User: How can a small helical protein grip a surface that mixes greasy side chains, backbone groups needing hydrogen bonds, and charges of both signs? The target is a DUF7513 domain-containing protein from Halobacteria, possibly just one domain of it.

Target sequence: MSLLEQLTAGLRFRTTKPTYDAGDELTAFVTGANGSTLLVRVGDSVIELPDEDPSLVDGTVRFEVESFDKSTHRGRGKLLEVVEEPE

Starting minibinder, 92 residues: SEEEEKRAKRIVKRILRIFQELGFDKELDKEKVKDKVLYYEEEIEKILKKIEIVIELIEIIKNDPKYKKLYEELQIILENNLKELLEIILSQ

Predicted complex (target, then binder):
Amino acid sequence: MSLLEQLTAGLRFRTTKPTYDAGDELTAFVTGANGSTLLVRVGDSVIELPDEDPSLVDGTVRFEVESFDKSTHRGRGKLLEVVEEPE
Amino acid sequence: SEEEEKRAKRIVKRILRIFQELGFDKELDKEKVKDKVLYYEEEIEKILKKIEIVIELIEIIKNDPKYKKLYEELQIILENNLKELLEIILSQ
Repeated sequence: MSLLEQLTAGLRFRTTKPTYDAGDELTAFVTGANGSTLLVRVGDSVIELPDEDPSLVDGTVRFEVESFDKSTHRGRGKLLEVVEEPE
Repeated sequence: SEEEEKRAKRIVKRILRIFQELGFDKELDKEKVKDKVLYYEEEIEKILKKIEIVIELIEIIKNDPKYKKLYEELQIILENNLKELLEIILSQ
């Protein structure tokens, strides 16, 4: 399978909602904040990181998923590391 | 130059943000992508601008049944431009 075919198979994920399990670690951009809760959106799924600094929006963090609701595609996690601060 | 390097790094970040927004979980070699950006900067910038505009339009209309046909057309345009981008950044 060509690399292009691998990636075009993933284009259907515009309708996908990635799922996660407790204990998963991710590195991703912080896409928004609601008060002191950071929001990490990946596709149509959202992981919330409560009790954090909203100035981290647009930065890159590593975090651990603590829970994830497959029916709503929303979860909660714990910040482990700020990998890159926002500019 | 240092300014070319900074621009390339910003372009790499734009690419990574697009991938995350689209739900891509495939890991990319940041240094290889940066090298492709440095070499093909103008071409990559044109493709990214199209992708960014199309994503914004899709978000505006994605849940409006009045615009279902336009939504489908925008998805095709997005797919084609993503394929073009990936061919450049993943080439040998």

Reply: It has to cover the nonpolar patches while giving partners to the polar groups it buries. Here binder helix 1 lies against target strand residues Ala28, Phe29 and Val42, helix 2 offers a salt bridge, and helix 3 meets the target's helical Leu3, Leu7 and Leu11. All structures and binding changes are computed predictions, unconfirmed by measurement. Each binder mutant is made from, and compared with, the running best.

User: Describe the change in predicted affinity resulting from Q20W+E21T+L78Q+K83H.

Reply: Predicted affinity falls sharply. In the starting binder, Gln20 of helix 1 rests against target Ala28, Phe29 and Val42 and hydrogen-bonds to the backbone of target Phe29 and Arg41. Tryptophan cannot copy that amide chemistry, but with four mutations and no reliable pose, the cause stays open.

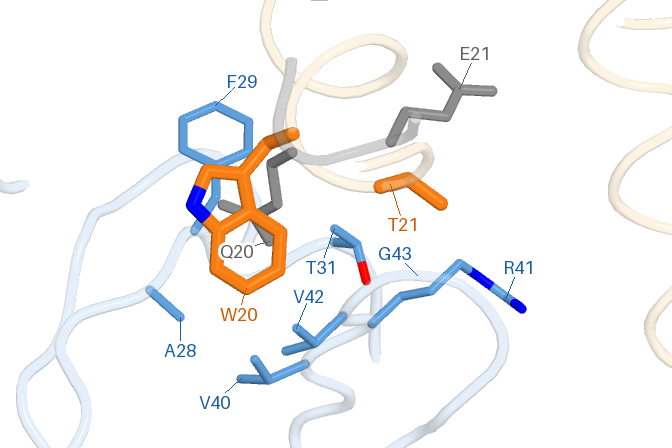
Q20W and E21T near target Phe29, Arg41 and Val42, with old side chains gray, new ones orange and target residues blue. The close-ups each come from a single predicted structure, whose polar contacts are dashed; the text follows the consensus of the predictions, so the two can differ.

User: Does Q20A disrupt the binder's association with the target?

Reply: Yes, predicted association is severely disrupted, and no dependable pose emerges. This isolates binder Gln20. Alanine probably fails because its methyl group can neither fill the site nor hydrogen-bond to the target's backbone.

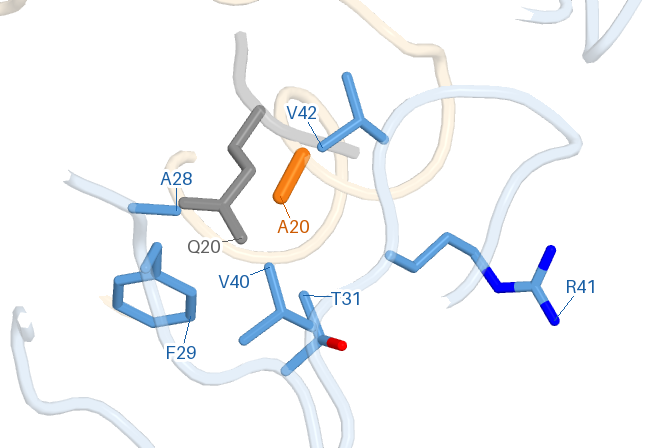
Q20A beside target Ala28, Phe29, Arg41 and Val42.

User: Tell me whether the L86K mutant gains or loses affinity for the target.

Reply: Neither; predicted affinity is essentially unchanged. Leu86 in binder helix 3 leans on target Leu7, whereas lysine finds no lasting partner and the pose shifts. That contact appears dispensable.

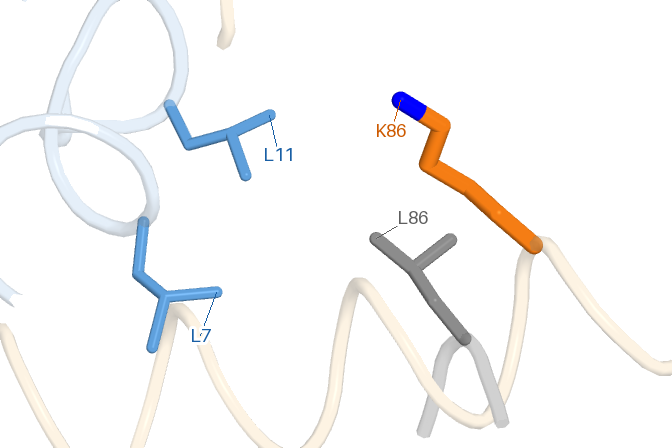
L86K near target Leu7 and Leu11.

User: What happens to predicted affinity with L22A+L82Y+L86F+L90F?

Reply: It holds steady. Binder position 22 trades packing against target Phe13 and Arg14 for a backbone hydrogen bond to target Thr16. On helix 3, Tyr82 grazes target Phe13 instead of covering target Leu11, while the phenylalanines meet target Leu3, Leu4 and Leu7. Gains and losses may cancel.

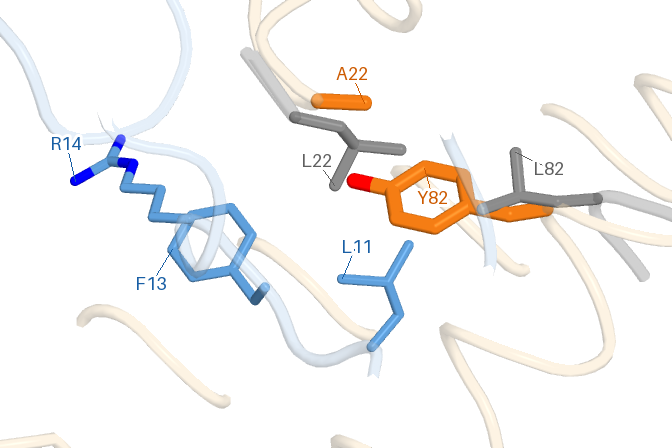
L22A and L82Y near target Leu11, Phe13 and Arg14.

User: Does L82F disrupt association?

Reply: No, modelled association is about the same. The ring keeps leucine's contact with target Leu11 and adds target Phe13, but binder Leu86 leaves target Leu7. Packing seems merely redistributed.

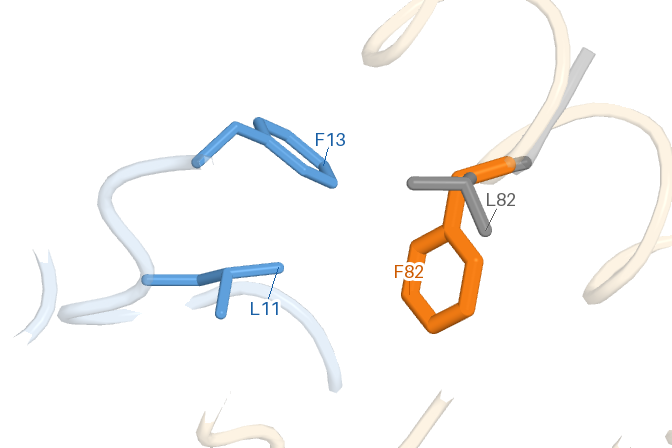
L82F beside target Leu11 and Phe13.

User: Does the R17V mutant gain or lose affinity?

Reply: It loses predicted affinity. Arg17 in binder helix 1 both lies against target Phe29 and forms a salt bridge with target Asp58; valine keeps only the packing. Binder Lys13 also loses its bridge to target Glu84. The missing charge pairs probably outweigh the contacts gained elsewhere.

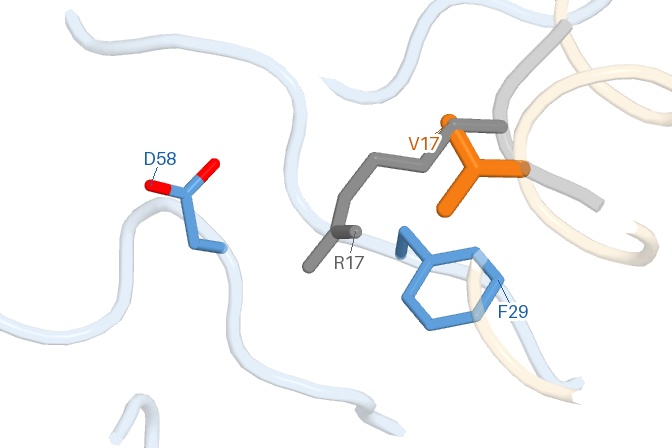
R17V beside target Phe29 and Asp58.

User: Describe the change in predicted affinity from Q75I.

Reply: Predicted affinity rises, and this mutant becomes the running best. On binder helix 3, Gln75 skims target Arg14, and Ile75 only skims target Arg12. Binder Glu21 gains a backbone hydrogen bond with target Gly43, while binder Glu59 loses its bridge to target Arg14. A nonpolar residue may suit the neighborhood of target Leu11, but the contacts do not clearly explain the gain.

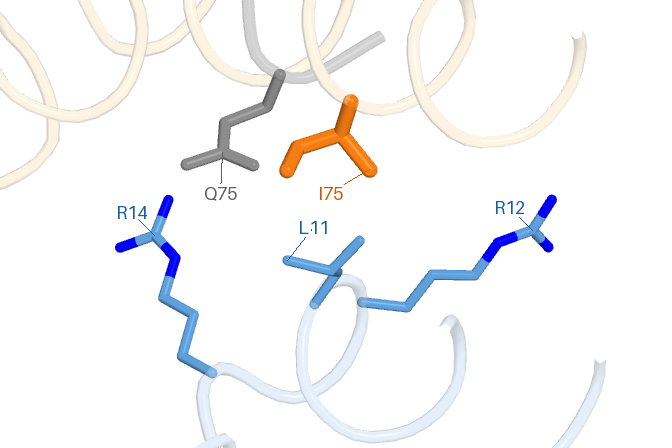
Q75I near target Leu11, Arg12 and Arg14.

User: Is association disrupted by G23E?

Reply: Yes, predicted association is badly disrupted. Gly23, in a binder loop, sits lightly against target Pro18, Val42 and Gly43. Glutamate presses onto target Thr16, Pro18 and Val42, plausibly burying a charge without a partner. The loop may also need glycine's backbone freedom.

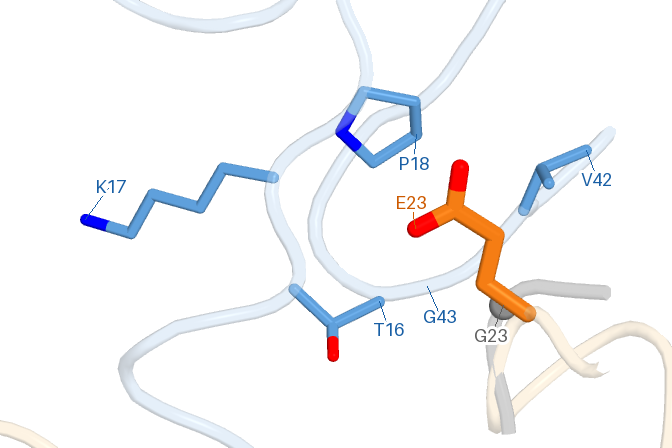
G23E among target Thr16, Pro18, Val42 and Gly43.

User: Tell me whether L16I+G23F+I75Q+L86A gains or loses affinity.

Reply: It loses predicted affinity. Binder Ile16 retains target Phe29, and binder Phe23 occupies the spot glutamate takes. Binder Ala86 meets target Leu3 in place of Leu4 and Leu7, and the helpful isoleucine at 75 is undone. Either that reversal or replacing glycine could contribute; the effects cannot be separated.

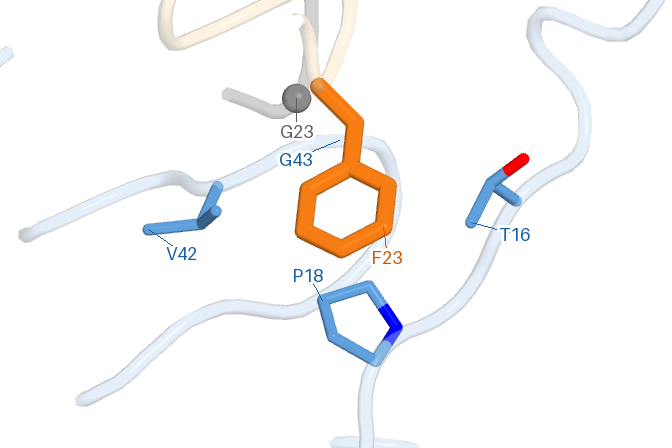
G23F among target Thr16, Pro18, Val42 and Gly43.

User: How does predicted affinity change with E59W?

Reply: It falls. In the running best, Glu59 of helix 2 pairs with target Arg41, although it also lies near the negative target Asp44. Tryptophan only brushes that arginine, so losing the salt bridge apparently costs more than easing the repulsion returns.

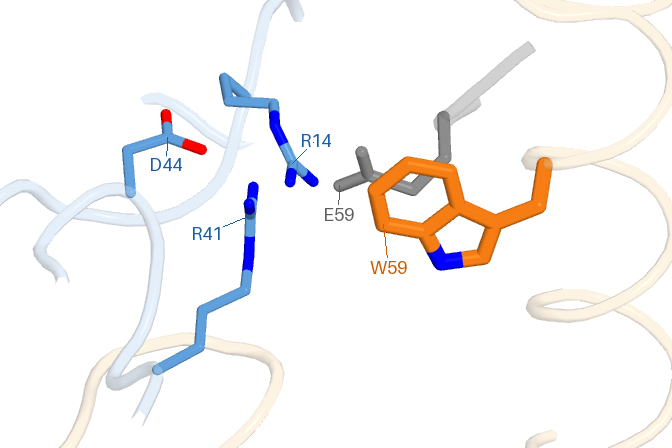
E59W near target Arg14, Arg41 and Asp44.

User: Does L16V+L22Y+Y71F+L82I disrupt association?

Reply: Yes, computed association is strongly disrupted. Binder Val16 and Ile82 keep their respective partners, target Phe29 and Leu11. Binder position 22, previously in light contact, now puts tyrosine against target Phe13 and Arg14, while binder position 71 loses that arginine and the pose shifts. The new tyrosine may displace the old, though no mutation is isolated.

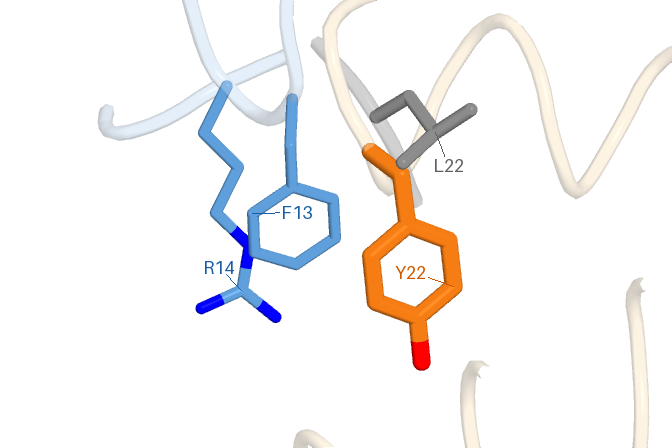
L22Y beside target Phe13 and Arg14, with the old binder laid onto the new pose.

User: Does N81L gain or lose affinity?

Reply: Neither; expected affinity stays level. Position 81 on binder helix 3 makes no persistent target contact as asparagine or leucine, so the added hydrophobic surface presumably has nothing to cover.

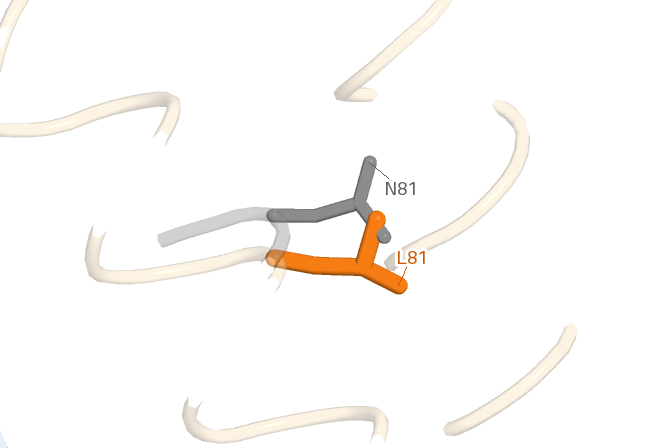
N81L, with no target residue close enough to draw.

User: Describe the predicted effect of L78F on affinity.

Reply: Predicted affinity falls. Leu78 in binder helix 3 has no stable target partner, while phenylalanine reaches target Phe13. Other contacts appear too, but binder Glu21 loses its backbone bond with target Gly43. Accommodating the ring may nudge the binder into a poorer fit.

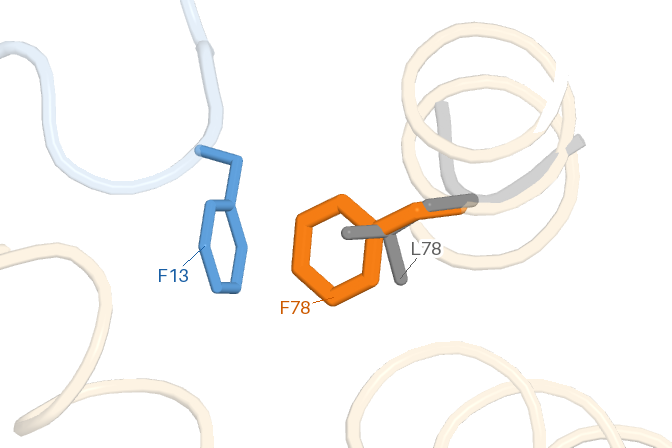
L78F beside target Phe13, with the old binder laid onto the new pose.

User: Does E21W disrupt association?

Reply: No, association is predicted to improve, and E21W joins Q75I in the running best. Glu21 in binder helix 1 holds target Gly43 through its backbone; tryptophan instead makes glancing contact with target Leu11, Arg41 and Gly43. The indole may shelter some surface from water, but such light contacts leave the gain largely unexplained.

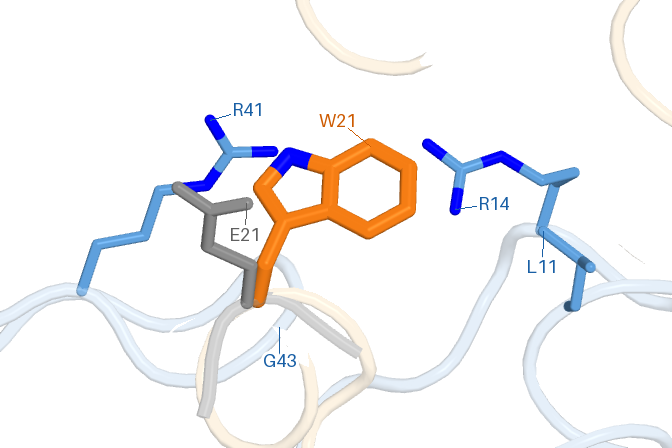
E21W near target Leu11, Arg14, Arg41 and Gly43.

User: Tell me whether E79K gains or loses affinity.

Reply: Neither; modelled affinity is much the same. Glu79 on binder helix 3 rests against target Arg12, whereas lysine lies along target Thr8 and Leu11. One packing contact seems to substitute for another.

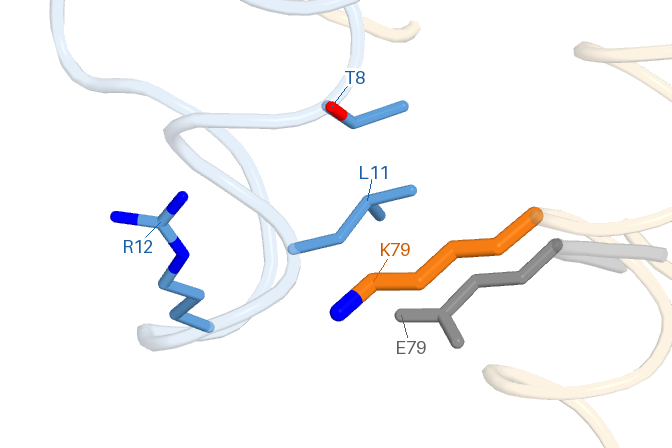
E79K near target Thr8, Leu11 and Arg12.

User: What does I60K do to predicted affinity?

Reply: Predicted affinity holds steady. Neither isoleucine nor lysine at this position in binder helix 2 engages the target consistently, which probably explains the tolerance.

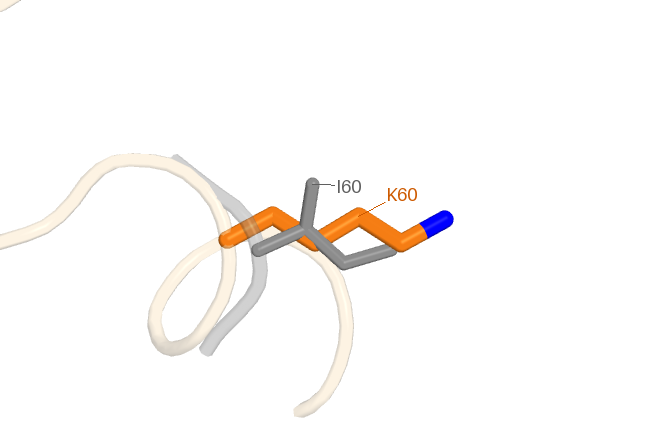
I60K, with no target residue close enough to draw.

User: Does Q20V+F24W+D25F+K62W disrupt association?

Reply: Yes, predicted association suffers greatly, with no trustworthy pose. In the running best, loop residue Phe24 covers target Leu3 and Leu7, its neighbor Asp25 hydrogen-bonds to target Tyr20, and helix 2's Lys62 sits near target Arg41. Given Q20A, losing binder Gln20 is a likely cause, though the other mutations may contribute.

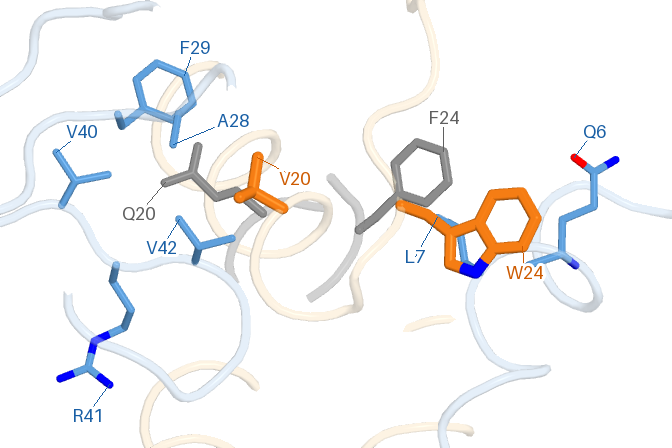
Q20V and F24W near target Leu7, Phe29, Arg41 and Val42.

User: Does R17K+I18V+D25I+E59D gain or lose affinity?

Reply: It gains predicted affinity, and all four mutations enter the running best. Binder position 25 exchanges its hydrogen bond to target Tyr20 for nonpolar packing against target Leu26 and Val42. Binder Lys17 and Asp59 preserve the bridges to target Asp58 and Arg41, while binder position 18 stays off the interface. Binder Lys13 switches from target Glu84 and Glu87 to Asp58. The new packing is a plausible explanation, but is not isolated.

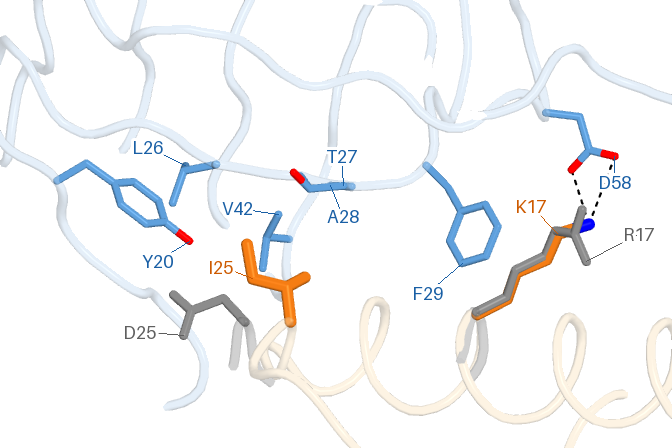
D25I and R17K near target Tyr20, Leu26, Phe29, Val42 and Asp58.

User: Describe the change in predicted affinity from E79K on this background.

Reply: It holds steady again, so glutamate stays. Binder Glu79 now touches target Leu11 and bridges to target Arg12; lysine gives up the bridge and lies against target Thr8 and Leu11. This charge pair appears to add little overall.

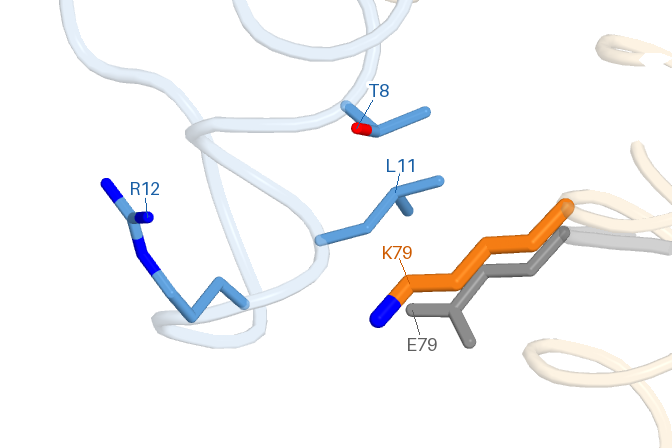
E79K beside target Thr8, Leu11 and Arg12.

User: Which design is best overall?

Reply: The one carrying R17K+I18V+E21W+D25I+E59D+Q75I, which is predicted to bind far better than the start and has a confidently modelled interface.

Final sequence: SEEEEKRAKRIVKRILKVFQWLGFIKELDKEKVKDKVLYYEEEIEKILKKIEIVIELIDIIKNDPKYKKLYEELIIILENNLKELLEIILSQ

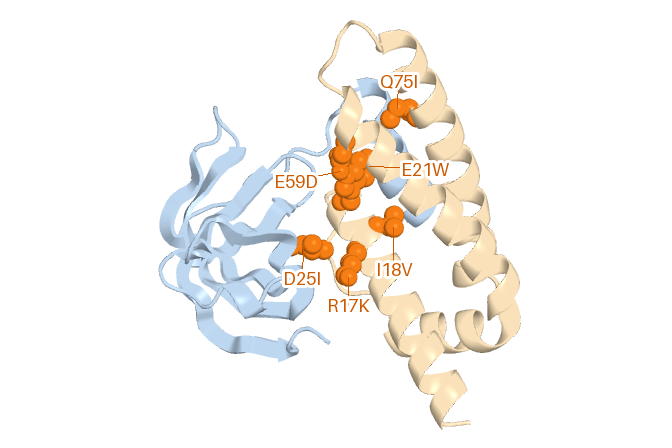
The whole final complex, with the target pale blue, the binder pale orange and side chains that differ from the start as orange spheres.

User: What does this target want from a binder?

Reply: The predictions favor glutamine at binder position 20, hydrogen-bonding to the target's strand backbone, and glycine at 23. They also favor a long positive side chain at 17, spanning target Phe29 and Asp58, and an acid at 59 facing target Arg41.

Around these, the favored design is largely hydrophobic. Binder Leu16 covers target Phe29, and binder Phe19, Leu22, Phe24 and helix 3 cover the target's helical leucines. Binder Ile75 and Trp21 each improve predicted affinity individually, while Ile25 is supported only as part of a group.

The predictions argue against replacing binder Gln20 or Gly23, removing the charge at 17 or 59, or putting phenylalanine at 78. The single mutations at binder positions 60, 79, 81, 82 and 86 change little, and extra contact alone does not reliably raise predicted affinity.